The target is a subunit of the KEOPS complex from Nitrososphaerota. Its site combines helical surfaces, partly hydrophobic and partly polar, with proline-rich loops. The binder is an antibody Fv.

Target sequence: MSLEGQPVESEAELRMRFESELTAELVMKALQPDNEPLPSGLHITVKRAGSTLIFKVRSKRPIMSLLATLDDIISSTILVLRAAKAVERPSSPEG

Starting binder: VH: QITLKESGPTLVKPTQTLTLTCTFSGFSLNALFFKGSWIRQPPGKALEWLASIKLIDLKEYNPSLKSRLTVTKDTSKNQVVLTMTNMDPVDTATYYCAREFVGHFFYWGQGTLVTVSS VL: DIQMTQSPSSLSTSVGDRVTITCRASQDINLGLAWYQQKPGKAPKLLIYDAYYLESGVASRFSGSGSGTDFTFTISSLQPEDVATYFCQQASSSPLTFGQGTKLEIK

In silico complex, binder last:
């Protein structure tokens, strides 16, 4: 409010290390984090370094949008990993 | 350029099942932040949110209609599909698909009018 | 469910006038409010998200304000192309819900 209505810029970096380079690549492919088109005021880049995915998020939106974006990345990753485990172990109950 | 287009029947008889398809052009349903939504608007009335679906098959439904609604996606066809059972004349409306982010709808299709009558 | 109540239901005013439309939520929605413009036969167009942030490509004469339960949408100087119905929508909790709309006409 003290900024007289000017946009607030924020940024975050999310690093996720996976058990292998193959797993990191699977997650990256499944999420397709090349995120265009995006909502106004949001910019995301991602790269893979070995078994690690690195997301950089920049936002001119309220902080809640940045948090929602990070939550989406994390929750989507968890669901991809669960789906990968279910295919690997099809006899498991519930997944 | 990004476009969303609704397709399906424009006339449905009471008790029949409506199936509507939203075809997305200009981006992939595999995008990380894809959330597709269905909203309807009876003639001259307020918009009503029906359902949303995220890339990884997380689905949300309007509780008042949940027993009648199913939303699915077909990523190979870049499509989101809405099925609504037991149609009634009160369900006559323009049906829109849209992209959703943090609860607001920043891209809309042109809409398709579905009339429910005998 | 969170009910959204708009006021007025219709408004007739002159080009160049300031237009104010209000929206009240039945419970606290923080900043989770969007405003849409809808012209006859067309889909809604998002104008404002999170109560006061202008969507890309939207004219600066449009603005929003408020938090909690009471929100205001303003057109600083009405233009002929602004003839439309305007809706608020809460984005705070499911089910997502819309106001009944305000029909704006030019005298």
């Amino acid at each position: 409010m003290s900024l007289e209505g000017q946009p607030v810029e924020s940024e975050a970096e999310l690093r996720m290390r996976f058990e292998s380079e193959l797993t990191a690549e699977l997650v990256m492919k499944a999420l397709q984090p090349d995120n265009e088109p995006l909502p106004s005021g949001l910019h995301i880049t991602v790269k893979r370094a070995g078994s690690t995915l690195i997301f950089k998020v920049r936002s001119k939106r309220p902080i809640m949008s940045l948090l929602a974006t990070l939550d989406d990345i994390i929750s989507s990753t968890i669901l991809v990993l669960r789906a990968a485990k279910a295919v690997e172990r099809p006899s498991s109950p519930e997944g | 350029q990004i476009t969303l287009k609704e397709s399906g029947p424009t006339l449905v008889k009471p008790t029949q099942t409506l199936t509507l398809t939203c075809t997305f052009s200009g981006f992939s349903l595999n995008a990380l932040f894809f959330k597709g939504s269905w909203i309807r608007q009876p003639p001259g009335k307020a918009l009503e949110w029906l359902a949303s679906i995220k890339l990884i098959d997380l689905k949300e439904y309007n509780p008042s209609l949940k027993s009648r609604l199913t939303v699915t996606k077909d990523t190979s066809k870049n499509q989101v599909v809405l099925t609504m059972t037991n149609m009634d004349p009160v369900d006559t409306a323009t049906y829109y698909c849209a992209r959703e982010f943090v609860g607001h709808f920043f891209y809309w299709g042109q809409g398709t009018l579905v009339t429910v009558s005998s | 469910d969170i009910q959204m109540t708009q006021s007025p239901s219709s408004l007739s005013t002159s080009v160049g006038d300031r237009v104010t439309i209000t929206c009240r939520a039945s419970q606290d929605i923080n900043l989770g409010l969007a405003w849409y413009q809808q012209k006859p036969g067309k889909a809604p167009k998002l104008l404002i998200y999170d109560a006061y942030y202008l969507e890309s490509g939207v004219a600066s004469r449009f603005s929003g304000s408020g938090s909690g339960t009471d929100f205001t949408f303003t057109i600083s100087s009405l233009q002929p192309e602004d003839v439309a119905t305007y809706f608020c929508q809460q984005a705070s909790s499911s089910p997502l819900t819309f106001g009944q709309g305000t029909k704006l006409e030019i005298k």

All structures and binding changes here are computed predictions, unconfirmed by measurement. Binder residues carry HC (heavy chain) or LC (light chain) and are numbered sequentially along each chain; unprefixed residues belong to the target. Each step edits the parent sequence, the best design so far, which changes only when a variant improves on it.

## Step 1

Q: HC L55 grazes A30, and HC I56 rests on S76 and L79. Would HC L55F + HC I56L be a predicted step backward?

A: No, more like standing still. HC F55 meets L31 and S76, and HC L56 contacts L79 and V80. Lost contacts with P33 and S40 may offset the added packing.

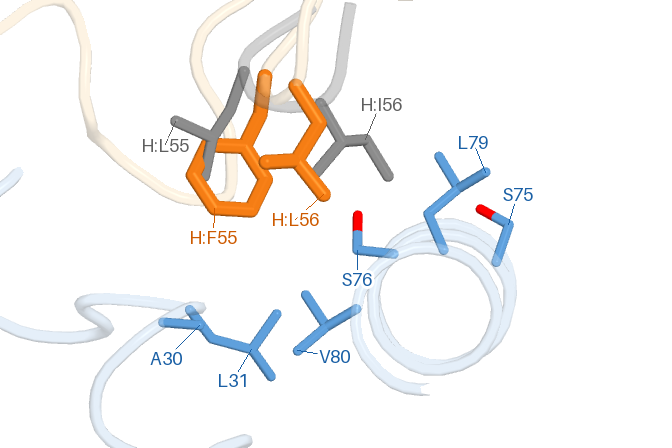
HC L55F + HC I56L near L31, S76, L79 and V80, with old side chains gray, new ones orange and target residues blue. Throughout, dashed lines are the polar contacts of just the one model drawn; some don't hold up in repeat predictions, and the text doesn't count them.

## Step 2

Q: Following HC L55F alone, at the position grazing A30, how does predicted binding compare with the parent sequence's?

A: It is comparable. The ring only brushes A30, L31 and S76, probably burying too little surface to matter.

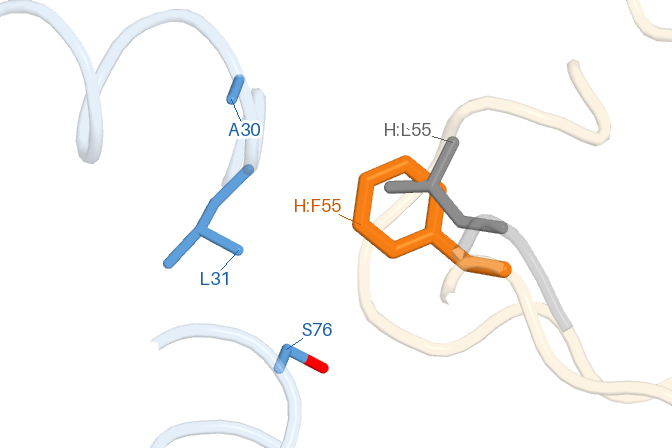
HC L55F beside A30, L31 and S76.

## Step 3

Q: HC F33 lies against I44 and I73, and HC L58 against L79. Does HC F33K + HC L58W give better predicted affinity?

A: No, poorer predicted affinity, with no reliable bound structure. Burying a charge between isoleucines is probably costly, though the bulky tryptophan may contribute.

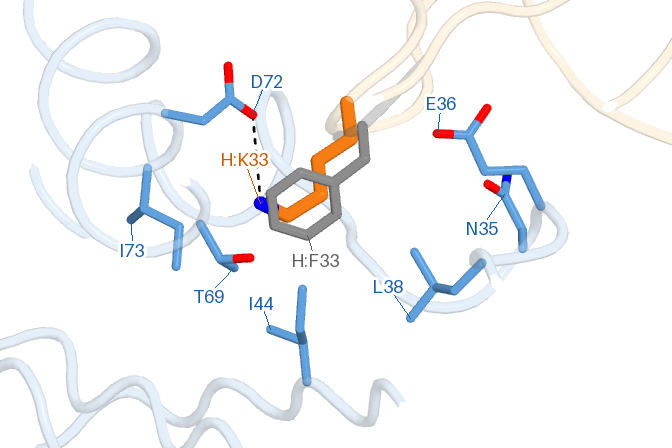
HC F33K with L38, I44 and I73.

## Step 4

Q: HC R99 hydrogen-bonds to the P37 backbone, and HC F101 contacts P39, L42 and R61. What does HC R99N + HC F101Y do to computed affinity?

A: It reduces computed affinity and leaves the binder's placement uncertain. Asparagine may fall short of the backbone, and tyrosine's hydroxyl may fit poorly; their effects cannot be separated.

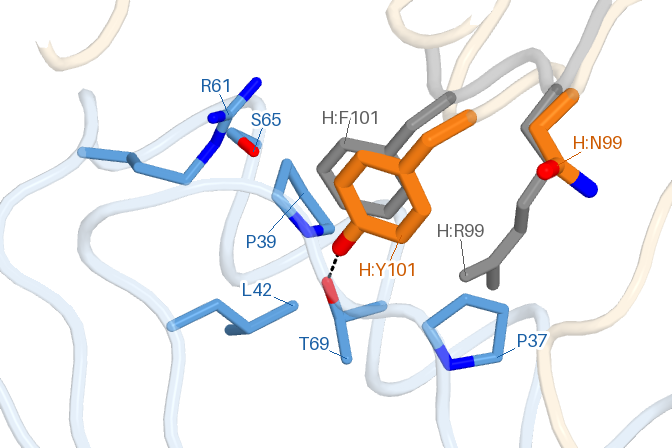
HC R99N + HC F101Y near P37, P39, L42 and R61.

## Step 5

Q: HC L32 shares a backbone hydrogen bond with L31 and nestles among L31, P33 and I73; HC F101 covers P39, L42 and R61. With HC L32S + HC F101E, would modelled binding get stronger?

A: No, it is predicted to weaken. No dependable complex emerges, plausibly because two hydrophobic anchors become polar together.

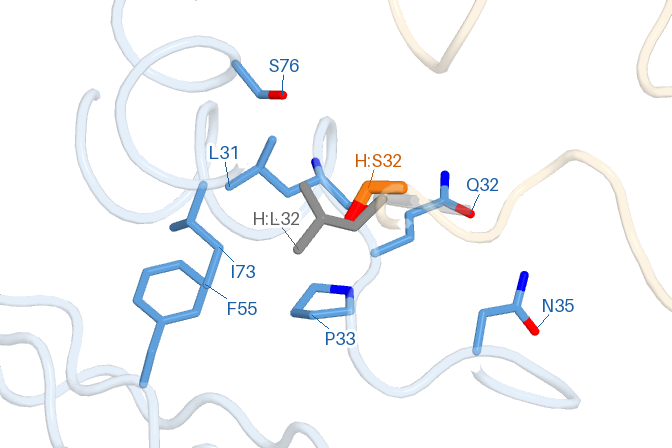
HC L32S with L31, P33 and I73.

## Step 6

Q: LC Y53 rests on P62. Is the LC Y53M variant expected to bind better or worse than the parent sequence?

A: Worse, by prediction, and its contacts cannot be assigned confidently. Aromatic rings pack well against proline, a pairing that may matter in this background.

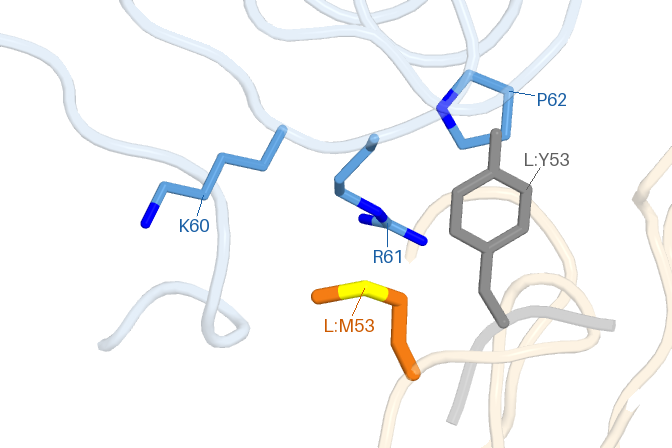
LC Y53M beside K60, R61 and P62.

## Step 7

Q: HC N30 skims A30 and L31. Would HC N30S set predicted binding back?

A: No, predicted binding holds level. Serine makes no lasting target contact, suggesting that the asparagine contributes little.

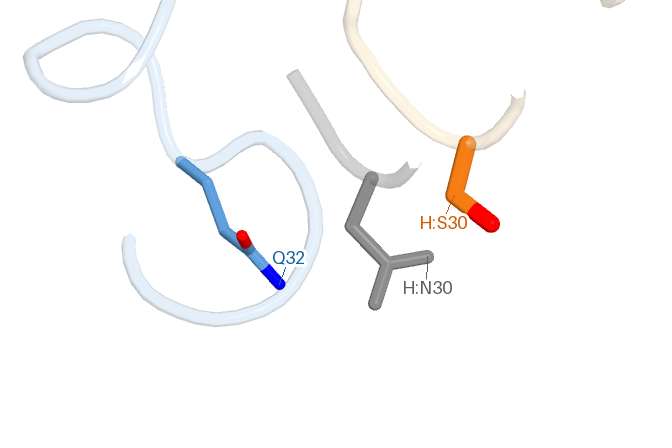
HC N30S near Q32.

## Step 8

Q: HC F33 contacts I44 and I73, while LC D50 touches P62 and forms a salt bridge with R61. Following HC F33N + LC D50I, how does the binder compare?

A: It is predicted to bind worse than the parent sequence, with no trustworthy placement. Losing the aromatic packing, the charge pair or both could be responsible.

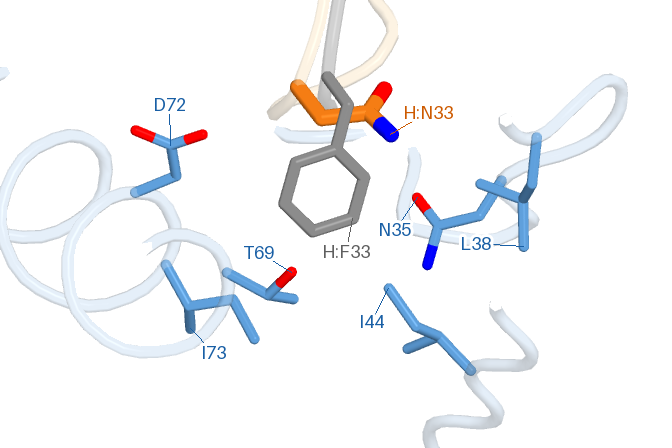
HC F33N, with the variant laid onto the parent sequence's pose, near L38, I44 and I73.

## Step 9

Q: HC I56 contacts S76 and L79, while HC V102 hardly reaches S65 and A68. Does HC I56L + HC V102Q give better predicted affinity?

A: Yes, far better predicted affinity, and both edits enter the parent sequence. HC Q102 hydrogen-bonds to T69 and to the side chain and backbone of S65. HC L56 keeps L79, although the HC K54 salt bridge to D72 and the LC S56 bond to S40 disappear. Glutamine reaching polar helix groups that valine cannot bond with is the likelier cause, since HC I56L adds little in step 1, but neither edit is tested alone.

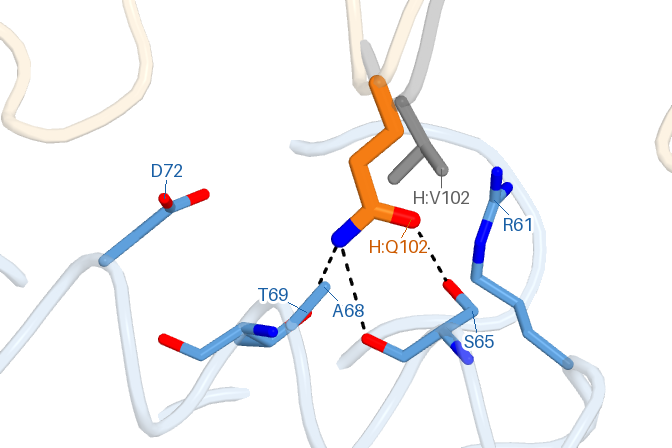
HC V102Q with S65, A68 and T69.

## Step 10

Q: LC Y53 now lies against R61 and P62. What does LC Y53K do to modelled affinity?

A: It lowers modelled affinity. Lysine hydrogen-bonds to the K60 backbone, and LC D50 pairs with R61, but these gains may not repay losing the ring and placing positive charge beside two basic residues.

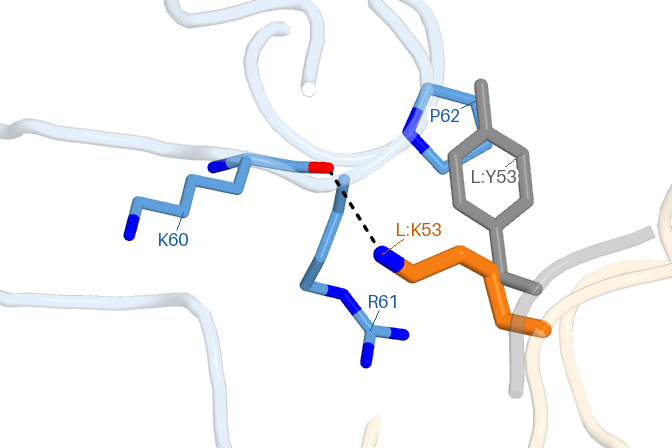
LC Y53K beside K60, R61 and P62.

## Step 11

Q: HC K54 and HC H104 lightly touch D72 and R61, respectively. With HC K54R + HC H104Y, would predicted binding strengthen?

A: No, it weakens in the prediction. HC R54 hydrogen-bonds to S76, but HC Y104 finds no stable partner and LC Y53 leaves R61. Disturbance around R61 is one possible cause.

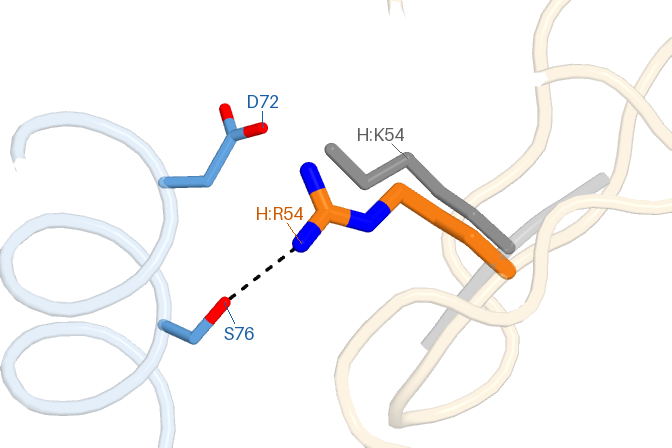
HC K54R with D72 and S76.

## Step 12

Q: LC E55 hydrogen-bonds to S40. Is the LC E55Y variant predicted to bind better or worse?

A: Worse than the parent sequence, as computed. Tyrosine merely brushes S40, and the lost bond may outweigh contacts gained elsewhere with R61 and P7.

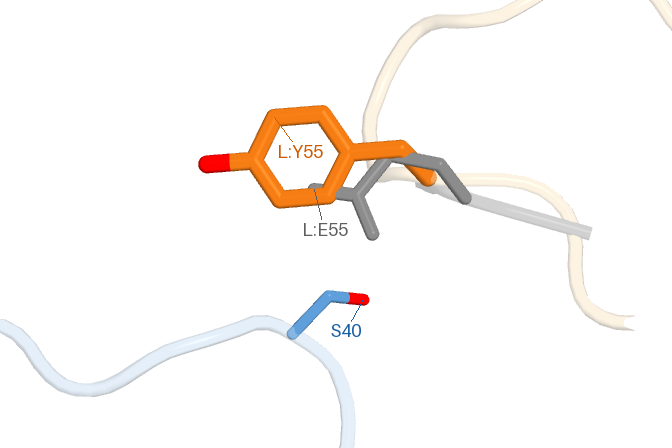
LC E55Y beside S40.

## Step 13

Q: HC K54 grazes D72, and LC Y53 covers R61 and P62. Would HC K54R + LC Y53G be a step backward?

A: No, predicted binding stays about level. Glycine gives up the ring's contacts, while HC R54 forms a salt bridge with D72 and a hydrogen bond with S76. These may compensate, along with LC L31 settling against P62 and LC D50 pairing with R61.

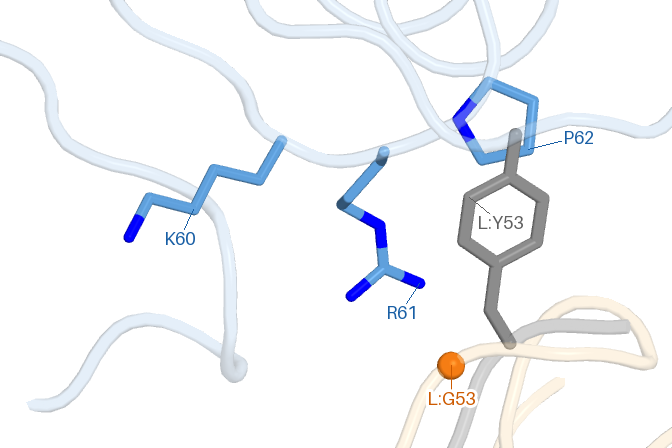
LC Y53G near K60, R61 and P62.

## Step 14

Q: HC L56 rests on L79, while HC Y107 has no consistent contact. Following HC L56G + HC Y107M, how does the binder compare?

A: It is expected to bind comparably. Glycine scarcely meets L79, and methionine skims P37. Restored links from HC K54 to D72 and LC S56 to S40 may balance the lost packing.

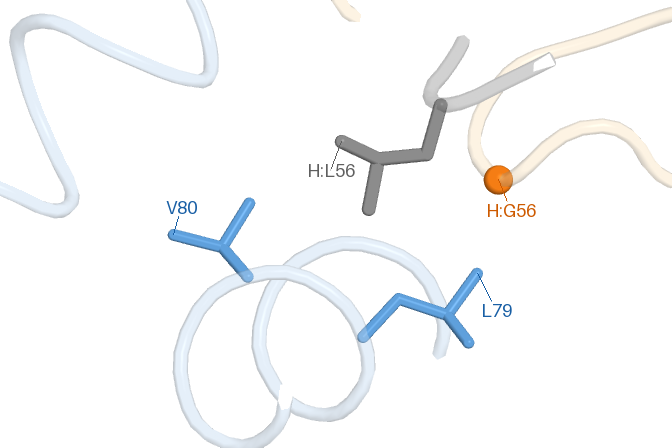
HC L56G with L79 and V80.

## Step 15

Q: HC L55 brushes A30, L31 and S76, and framework residue LC Y49 leans on R61. Does HC L55F + LC Y49N give better computed affinity?

A: No, computed affinity is about equal. HC F55 fits against A30, L31, S76 and V80, while LC N49 hydrogen-bonds to R61. Aromatic packing gained on one chain may cancel that lost on the other.

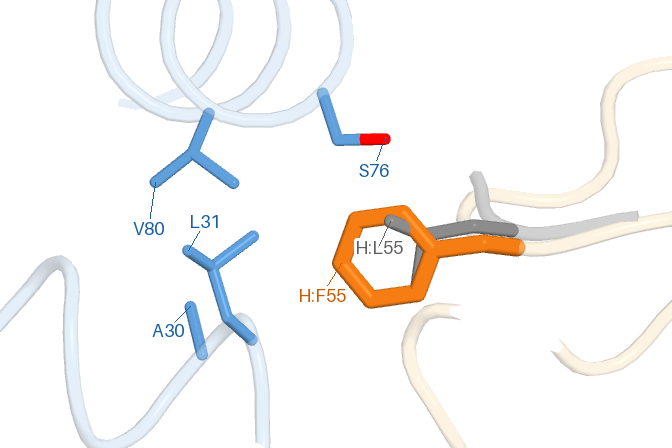
HC L55F with A30, L31, S76 and V80.

## Step 16

Q: HC L55 sits loosely by A30, L31 and S76, and LC Y53 contacts R61 and P62. What does HC L55F + LC Y53M do to predicted affinity?

A: It raises predicted affinity, and both edits carry forward. HC F55 covers A30, L31, S76 and V80, and LC M53 lies along K60. HC Q102 exchanges its S65 hydrogen bonds for bonds to R61 and D72, while HC F101 trades R61 for L38. Neither edit helps alone in the starting design, so the benefit probably depends on their pairing or on the step 9 edits.

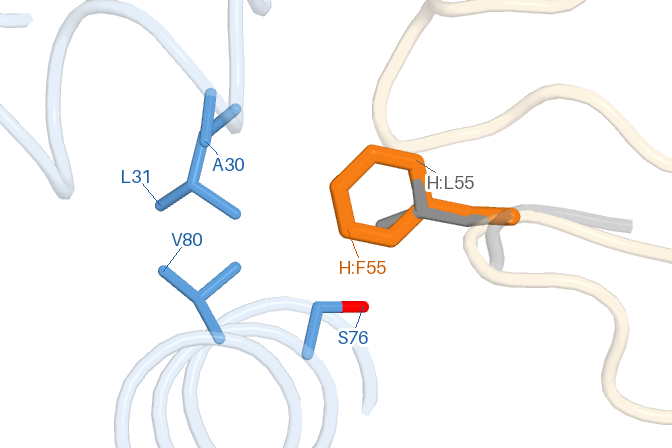
HC L55F beside A30, L31, S76 and V80.

## Step 17

Q: HC A31 sits against E36. If the binder carried HC A31G, would modelled binding get stronger?

A: Yes, it is predicted to strengthen, and the edit is kept. Glycine only skims L31, Q32 and N35, so contacts do not explain the gain. Its backbone freedom may help CDR-H1 settle.

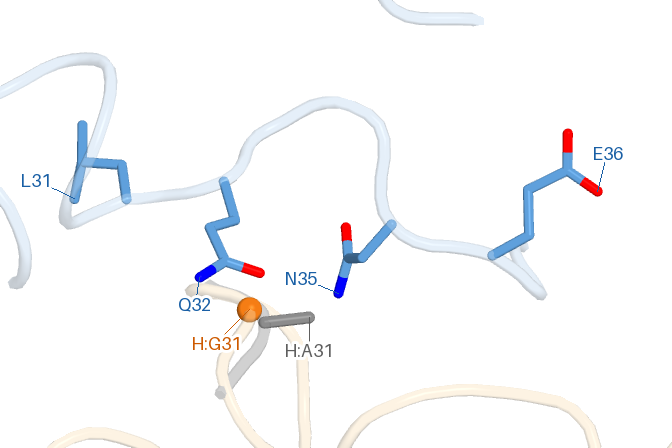
HC A31G with L31, Q32, N35 and E36.

## Step 18

Q: LC L54 has marginal contact with S40. Is the LC L54F variant expected to bind better or worse?

A: Neither; predicted binding is about the same, so the parent sequence stands. The LC F54 backbone and LC Y49 gain hydrogen bonds to S40, but the ring itself appears to add little.

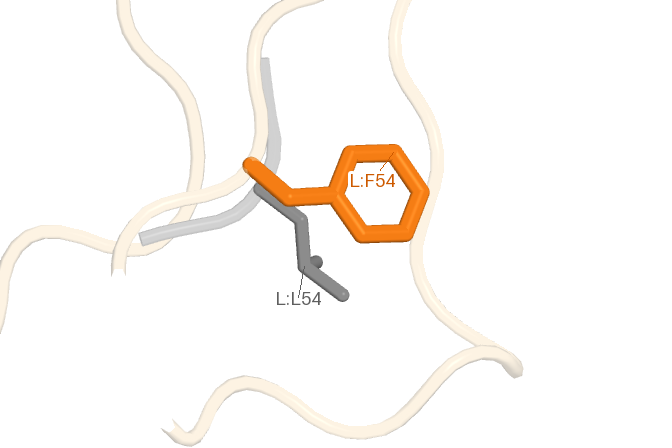
LC L54F, with no target residue close enough to draw.

## The resulting design and its interface

The best design carries HC A31G + HC L55F + HC I56L + HC V102Q + LC Y53M and is predicted to bind far better than the start.

Final sequence: VH: QITLKESGPTLVKPTQTLTLTCTFSGFSLNGLFFKGSWIRQPPGKALEWLASIKFLDLKEYNPSLKSRLTVTKDTSKNQVVLTMTNMDPVDTATYYCAREFQGHFFYWGQGTLVTVSS VL: DIQMTQSPSSLSTSVGDRVTITCRASQDINLGLAWYQQKPGKAPKLLIYDAYMLESGVASRFSGSGSGTDFTFTISSLQPEDVATYFCQQASSSPLTFGQGTKLEIK

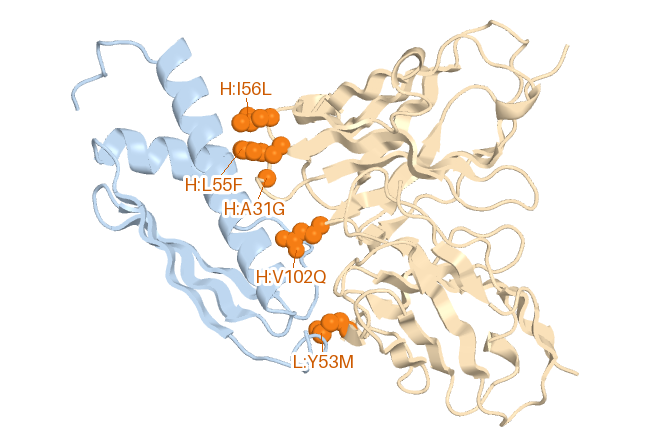
The whole final complex, with the target pale blue, the binder pale orange and side chains that differ from the start as orange spheres.

The predictions favor a hydrophobic core: HC L32 against L31, P33 and I73, aromatic HC F33 against L38, I44 and I73, and HC F101 and HC F106 around P39. HC R99 supplies a long hydrogen-bond donor for the P37 backbone. Nearby, HC F55, HC L56 and HC L58 cover the helix from S76 to V80, though HC position 56 appears tolerant.

Around that core, they favor a polar side chain at HC position 102 long enough to reach T69 and its neighbors, glycine at HC position 31, and acidic LC D50 facing R61. Glutamate is preferred over tyrosine at LC position 55. LC position 53 depends on context, with methionine favored only alongside HC F55 and the step 9 edits.

The predictions argue against polar replacements in the core, although these appear only in paired edits, and against lysine beside K60 and R61. An added hydrogen bond or larger ring does not ensure better predicted binding, so each needs weighing against the contacts it displaces.